# Varying a nanobody against a DtxR-type helix-turn-helix protein

The target was an HTH DtxR-type domain-containing protein from Thermoprotei, possibly a single domain of the full protein. The site combined a strand near its N-terminus with neighbouring loops and a helical surface bearing hydrophobic and positively charged side chains.

Target sequence: MEKHVLTVTIDLNALAHRLIGSKKQYIRPQELAYELSISVRSAGKLLSRLAKMGYVEKWSKNLYRIKH

Starting nanobody: QVQLQESGGGLVQAGGSLRLSCAASGNISSLYSIGWYRQAPGKERELVASIVGANGTIYADSVKGRFTISRDNAKNTVYLQMNSLKPEDTAVYYCAASNRVRVNPSGDVVNVIDYWGQGTQVTVSS

Structure prediction before any mutation:
Amino acid sequence: MEKHVLTVTIDLNALAHRLIGSKKQYIRPQELAYELSISVRSAGKLLSRLAKMGYVEKWSKNLYRIKH
Amino acid sequence: QVQLQESGGGLVQAGGSLRLSCAASGNISSLYSIGWYRQAPGKERELVASIVGANGTIYADSVKGRFTISRDNAKNTVYLQMNSLKPEDTAVYYCAASNRVRVNPSGDVVNVIDYWGQGTQVTVSS
Repeated sequence: MEKHVLTVTIDLNALAHRLIGSKKQYIRPQELAYELSISVRSAGKLLSRLAKMGYVEKWSKNLYRIKH
Repeated sequence: QVQLQESGGGLVQAGGSLRLSCAASGNISSLYSIGWYRQAPGKERELVASIVGANGTIYADSVKGRFTISRDNAKNTVYLQMNSLKPEDTAVYYCAASNRVRVNPSGDVVNVIDYWGQGTQVTVSS
């Protein structure tokens, strides 16, 4: 059984570069939540912070475009 | 490694102004945020103002409209312009920088401060 971390520390620049390196054009909060084993609400907050940094942009409800 | 050095603190009368400077050196290009925290005697350290990403800013409600954070990228320096100072603003002001966040099970996302300056005292007399 995989370890479930109650608190996760995330390097935002490292996360952004992993998303860019994935070659995906878009990401949903649900997808990020699954990848990081965090809640969808937290994933949405992370994507919002990445948007403020200029790495993604909110494209539509529940969808972010990754800036390449 | 990142080093942060504050300057500009001092004694000022209520209603006065001060500008704090934070000179950053080292590998600063990857910082997610840089900003100011303060700690008054007997209180916990609190966020005052922060620059996040390229152009985002965050202010504590208690300073909104009175304090302005800005950045000079050529000098790698962040400024806090403090106007209309009140005795309640008396504190040690710390420059702080981060490239990490902590995600709690409650869903909160909070900054993890990776680097702190040594602090500069601001005293506002009535």

Every structure and outcome described here was computed, and none was measured.

In the starting model, the binder's CDR3 loop paired backbone to backbone with target Val8, Ile10 and Leu12, then ran along the target helix carrying Lys45 and Arg49. Binder Tyr32, in CDR1, lay alongside. Residues are numbered sequentially along each chain, without an antibody scheme. Each variant was made from the best design so far, called the parent.

## Valine 101 to glutamate

Binder Val101, in CDR3, paired with the backbone of target Ile10 and rested against Leu12 and Arg49. With glutamate there, the modelled interface deteriorated sharply, and no reliable pose emerged. Burying a charge beside target Leu12 probably cost more than any attraction to Arg49 could repay.

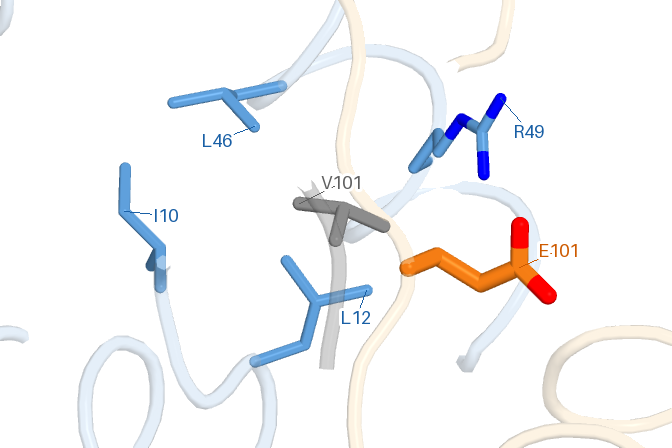
Valine 101 (gray) to glutamate (orange), overlaid on the parent's pose, with target Ile10, Leu12, Leu46 and Arg49 in blue. These views use one predicted model apiece and draw its polar contacts as dashes; only those that persist from model to model count as bonds in the text.

## Alanine 54 to glycine, valine 109 to phenylalanine

Binder Ala54, in CDR2, grazed target Lys52 and Met53, while Val109, in CDR3, lay against target Lys45, Leu46 and Arg49. The modelled interface deteriorated greatly, leaving the binder's placement uncertain. Phenylalanine may have been too bulky for the helix face, although the glycine could also have contributed.

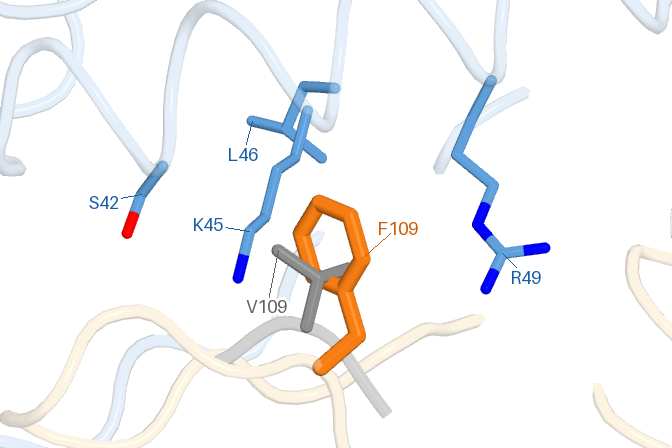
Valine 109 to phenylalanine, with target Ser42, Lys45, Leu46 and Arg49.

## Serine 30 to arginine

Binder Ser30, in CDR1, made a backbone hydrogen bond to target Asn13. Arginine left the modelled interface essentially level, and the parent was retained. The bond survived, and the new residue touched target Asn13 and Tyr55, hydrogen-bonding to the latter. Those additions may have been too peripheral to matter.

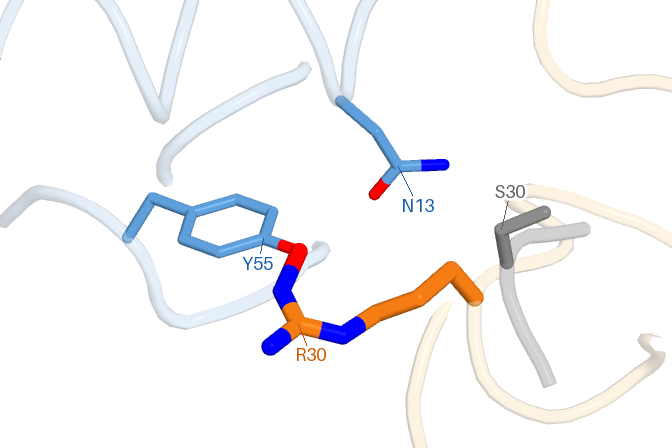
Serine 30 to arginine, with target Asn13 and Tyr55.

## Asparagine 99 to serine, asparagine 111 to glycine

In CDR3, Asn99 paired with the backbone of target Leu12, and Asn111 hydrogen-bonded to target Arg49. Changing both made the modelled interface deteriorate severely, with no dependable pose. Glycine has no side chain to offer a hydrogen bond and may have loosened the loop, but the two effects were not separated.

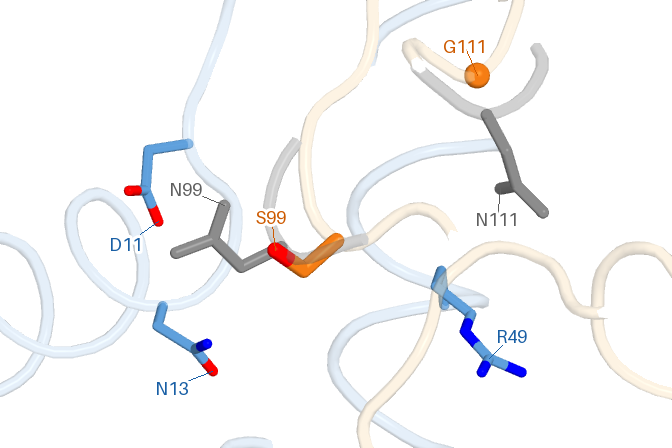
Asparagine 99 to serine and asparagine 111 to glycine, with target Asp11, Asn13 and Arg49.

## Valine 109 to lysine, valine 110 to isoleucine

Binder Val109 sat against target Lys45, Leu46 and Arg49, whereas its neighbour Val110 only brushed that arginine. The modelled interface deteriorated steeply, and the pose became uncertain. A lysine facing two positive target residues is a plausible cause, though the isoleucine cannot be excluded.

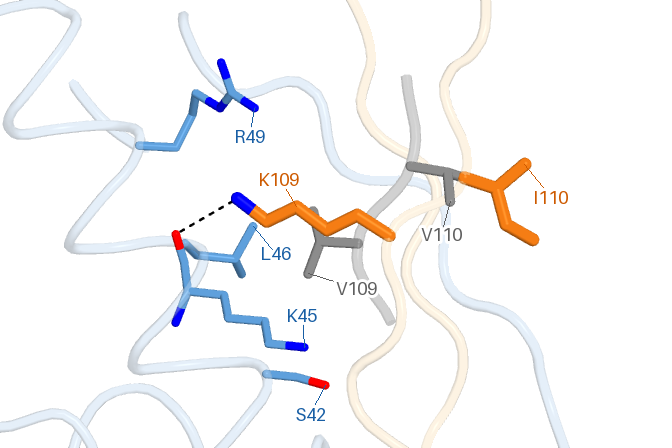
Valine 109 to lysine and valine 110 to isoleucine, with target Lys45, Leu46 and Arg49.

## Aspartate 108 to lysine

Binder Asp108, in CDR3, formed a salt bridge with target Lys45. When its charge was reversed, the modelled interface deteriorated. The binder could not be placed reliably, probably because an attraction to the basic helix had become a repulsion.

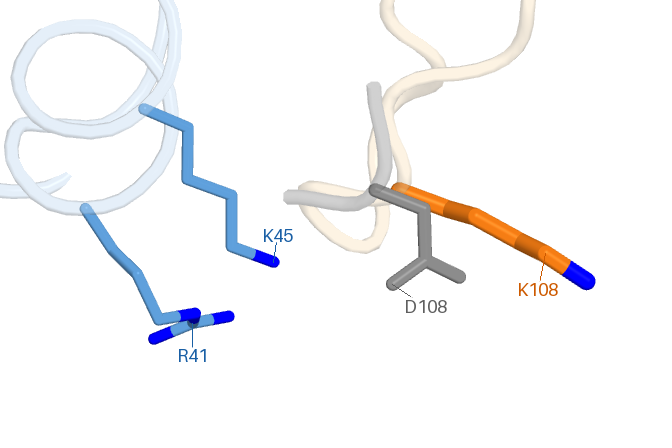
Aspartate 108 to lysine, with target Arg41 and Lys45.

## Arginine 100 to alanine

Binder Arg100, in CDR3, lay across target Thr9, Ile10 and Asp11. Alanine brought a large deterioration of the modelled interface and no convincing pose. The long side chain presumably helped by covering the target strand, perhaps also by placing positive charge near Asp11.

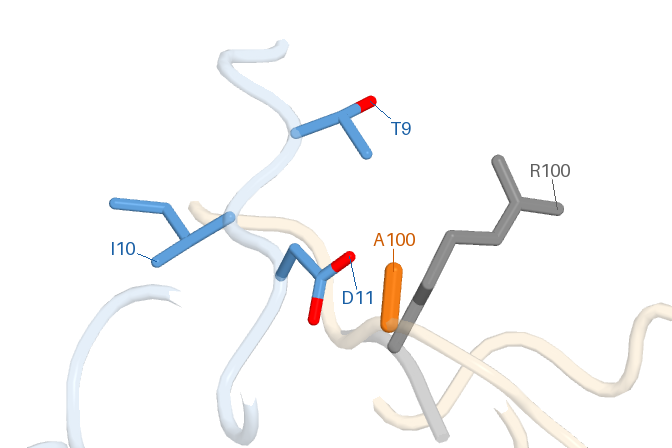
Arginine 100 to alanine, with target Thr9, Ile10 and Asp11.

## Arginine 102 to histidine, glycine 107 to glutamine, valine 109 to tryptophan

Within CDR3, Arg102 touched target Thr7, Gly107 made a backbone hydrogen bond to target Ser42, and Val109 met target Lys45, Leu46 and Arg49. The modelled interface deteriorated heavily, and the pose was unresolved. Larger residues at binder positions 107 and 109 may have crowded the helix, but no single change can be blamed.

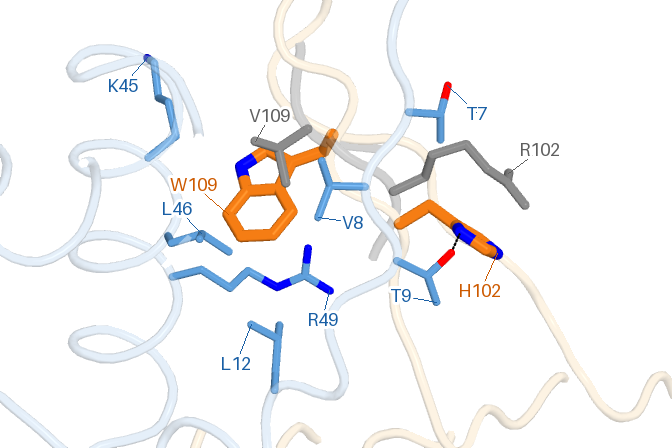
Valine 109 to tryptophan and arginine 102 to histidine, with target residues including Thr7, Lys45, Leu46 and Arg49.

## Asparagine 104 to leucine

Binder Asn104, in CDR3, had only glancing contact with target Thr7. With leucine, the modelled interface improved greatly, and this variant became the parent.

Leu104 merely skimmed target Val5 and Thr7, while binder Asn99 gained a hydrogen bond to target Asp11. These contacts hardly explain so large a gain. Leucine may have better suited an extended backbone beside the target strand, since asparagine tends to favour turns.

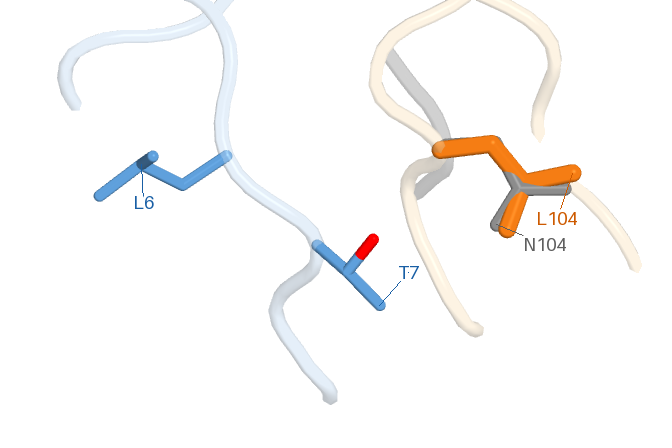
Asparagine 104 to leucine, with target Leu6 and Thr7.

## Tyrosine 32 to arginine, glycine 107 to glutamine

Binder Tyr32 nestled against target Leu12, Arg49 and Met53, and in this parent Gly107 made backbone hydrogen bonds to target Arg41 and Ser42. The modelled interface deteriorated sharply, without a trustworthy pose. Arginine may have suited the partly hydrophobic, partly positive patch poorly, or glutamine may have strained a bend that glycine allowed.

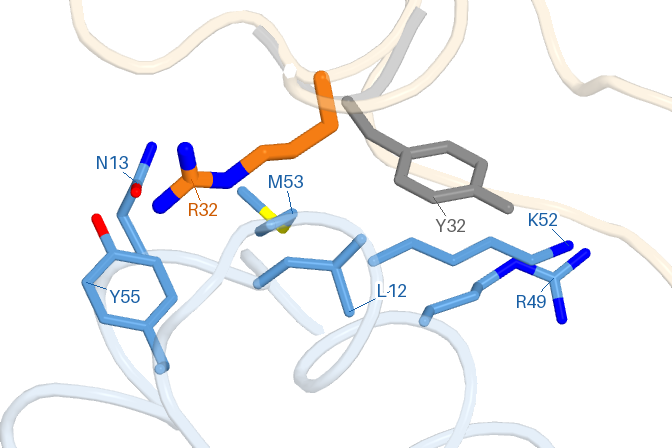
Tyrosine 32 to arginine, overlaid on the parent's pose, with target residues including Leu12, Arg49 and Met53.

## Tyrosine 32 to aspartate, arginine 100 to serine, arginine 102 to histidine

Binder Tyr32 covered target Leu12, Arg49 and Met53, Arg100 spanned target Thr9 to Asp11, and Arg102 met target Thr7. A severe deterioration of the modelled interface followed, with the binder's position in doubt. All three side chains became smaller, so packing was probably lost in several places at once.

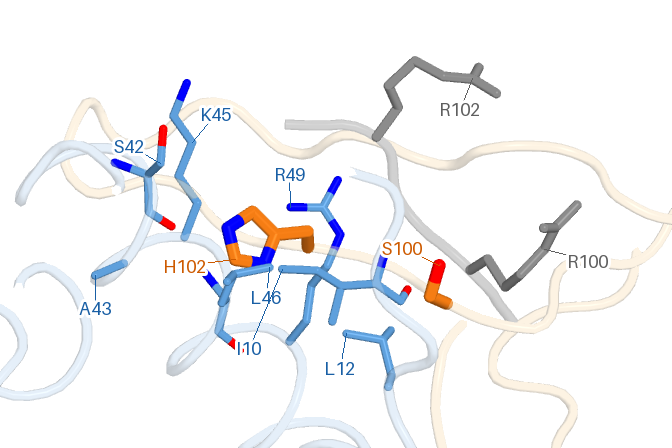
Arginine 100 to serine and arginine 102 to histidine, overlaid on the parent's pose, with target residues including Ile10, Leu12, Leu46 and Arg49.

## Leucine 104 to tyrosine, proline 105 to arginine, valine 110 to threonine

In CDR3, Leu104 skimmed target Val5 and Thr7, Pro105 leaned on target Thr7, and Val110 had no lasting contact. The modelled interface improved, and all three changes were carried forward.

Binder Tyr104 now lay against target His4, Val5 and Leu6. Binder Arg105 touched target Val5, paired with its backbone and made a backbone hydrogen bond to target Thr7, which also gained backbone pairing with binder Val103. Binder Arg102 shifted from target Thr7 to Leu6, and binder Gly107 traded its bond to target Arg41 for one to Lys45.

Proline lacks a backbone amide hydrogen, so removing it may have let the strand pairing extend while tyrosine covered more surface. The gain belongs to the three changes together.

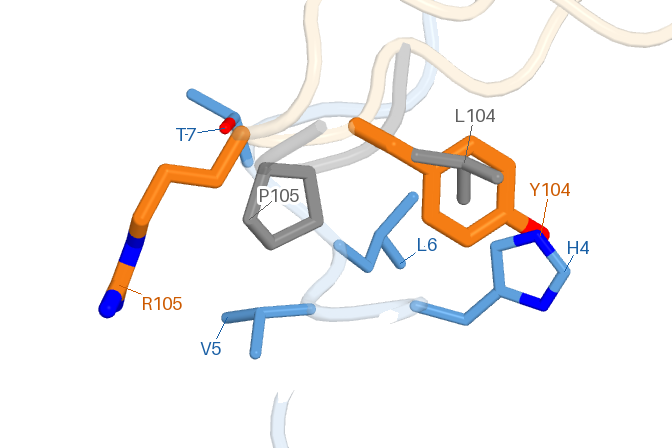
Leucine 104 to tyrosine and proline 105 to arginine, with target His4, Val5, Leu6 and Thr7.

## Valine 101 to leucine, glycine 107 to aspartate, valine 109 to proline

Binder Val101 paired with target Ile10 and touched Leu12 and Arg49. Binder Gly107 made backbone hydrogen bonds to target Ser42 and Lys45, and Val109 rested on those two and target Arg49. The modelled interface deteriorated greatly, and no pose was secure. Losing glycine and adding proline could have distorted the loop, while leucine may have fitted valine's space poorly.

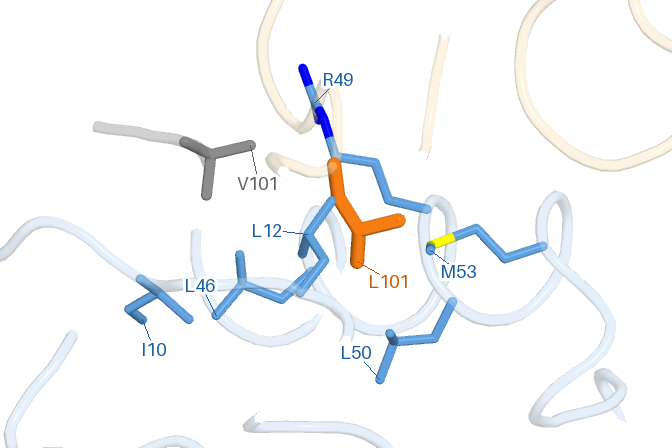
Valine 101 to leucine, overlaid on the parent's pose, with target residues including Ile10, Leu12, Leu46 and Arg49.

## Valine 103 to alanine, glycine 107 to arginine

Binder Val103 paired with the backbone of target Thr7 and Val8 and pressed against Val8 and Ile38. Binder Gly107 bonded to target Ser42 and Lys45. Together, the changes made the modelled interface deteriorate steeply, leaving no credible pose. Alanine probably gave up hydrophobic packing, and arginine may have brought unwelcome bulk and charge to the basic helix.

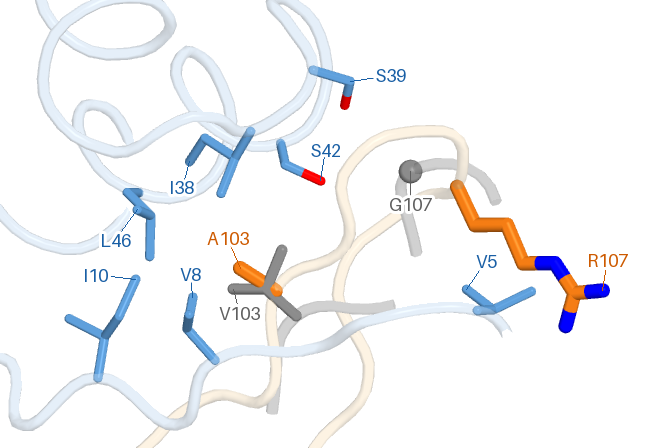
Valine 103 to alanine and glycine 107 to arginine, with target residues including Val8, Ile38 and Ser42.

## Glycine 53 to phenylalanine, valine 103 to tryptophan, tyrosine 104 to tryptophan

Binder Gly53, in CDR2, grazed target Lys52 and Met53. In CDR3, Val103 paired with the target strand and touched Val8 and Ile38, while Tyr104 covered target His4 to Leu6. The modelled interface deteriorated severely, and the binder had no settled placement. The larger rings may have obstructed the close approach that backbone pairing needs, though their individual effects are unknown.

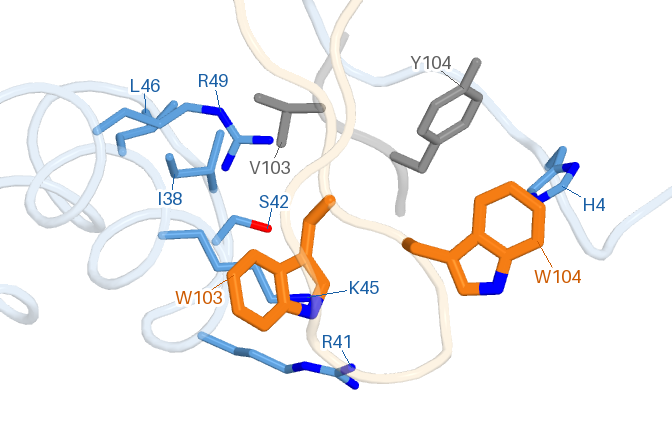
Valine 103 and tyrosine 104 to tryptophan, overlaid on the parent's pose, with target residues including His4, Ile38, Ser42 and Leu46.

## Serine 29 to tyrosine, arginine 105 to leucine

Binder Ser29, in CDR1, had no persistent contact, whereas Arg105 paired with target Val5 and bonded to Thr7. The modelled interface deteriorated by a wide margin.

Binder Tyr29 found no steady partner, and Leu105 touched target Leu6 without either of the former bonds. Binder Val103 lost its pairing with target Thr7, and Arg100 lost contact with target Ile10. Binder Arg102 left target Leu6 for Thr7, which binder Tyr104 also now touched. This suggests that the end of the paired strand frayed, although the change at 29 may have played a part.

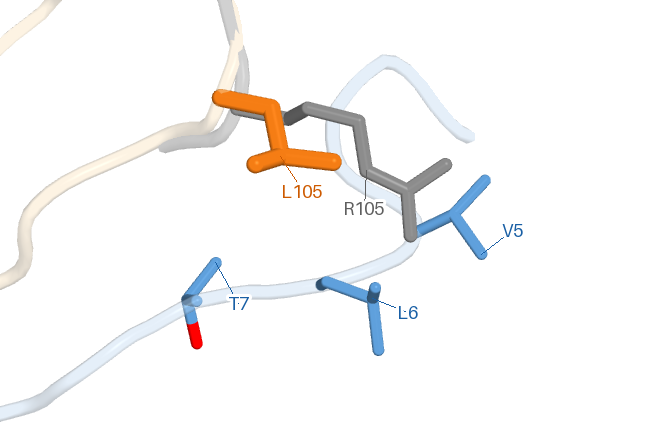
Arginine 105 to leucine, with target Val5, Leu6 and Thr7.

## Serine 33 to threonine, arginine 102 to asparagine

Binder Ser33, in CDR1, made no stable contact, and Arg102 rested on target Leu6. The modelled interface improved, and both changes were kept.

Binder Asn102 still touched target Leu6 and added a hydrogen bond to Thr9. Binder Thr33 had no regular partner, and Gly107 lost its bond to target Lys45. A short polar side chain may have matched the threonine across the strand, but an indirect benefit from Thr33 is also possible.

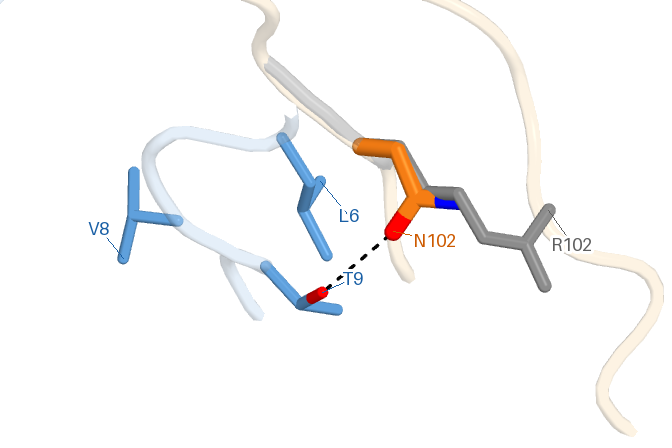
Arginine 102 to asparagine, with target Leu6, Val8 and Thr9.

## The resulting design and what the target favours

That variant was the best overall, with a modelled interface greatly improved over the start. It carried serine 33 to threonine, arginine 102 to asparagine, asparagine 104 to tyrosine (by way of leucine), proline 105 to arginine and valine 110 to threonine.

Final nanobody: QVQLQESGGGLVQAGGSLRLSCAASGNISSLYTIGWYRQAPGKERELVASIVGANGTIYADSVKGRFTISRDNAKNTVYLQMNSLKPEDTAVYYCAASNRVNVYRSGDVTNVIDYWGQGTQVTVSS

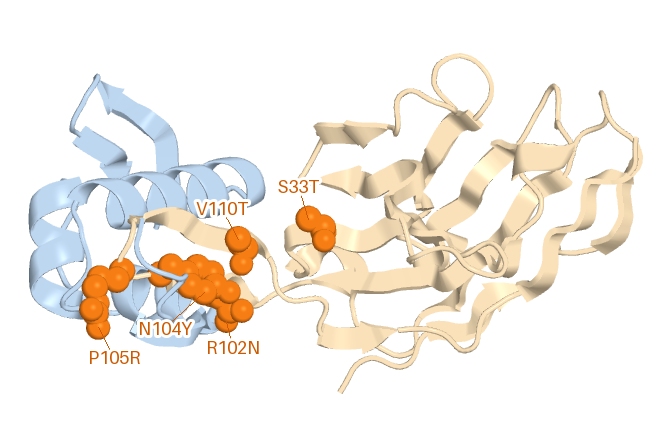
The final complex, with the target in pale blue, the binder in pale orange and side chains that differ from the start as orange spheres.

The predictions favour a CDR3 that pairs its backbone with the target from Val5 to Leu12, through binder positions 99, 101, 103 and 105. They favour compact hydrophobic side chains at 101 and 103, and a long arginine at 100 covering the strand. A short polar residue at 102, tyrosine at 104 and arginine at 105 also fitted well, although each arrived alongside other changes.

Against the target's basic helix, the favoured binder kept an aromatic ring at 32, glycine at 107, a negative charge at 108, a small hydrophobic residue at 109 and a hydrogen-bonding asparagine at 111. Of these, only position 108 was tested alone.

The predictions argue most directly against a negative charge at binder position 101, a positive charge at 108 and truncation at 100. With less certainty, they also discourage resizing 103, placing leucine at 105, replacing Tyr32 or Gly107, and putting bulk, positive charge or proline at 109.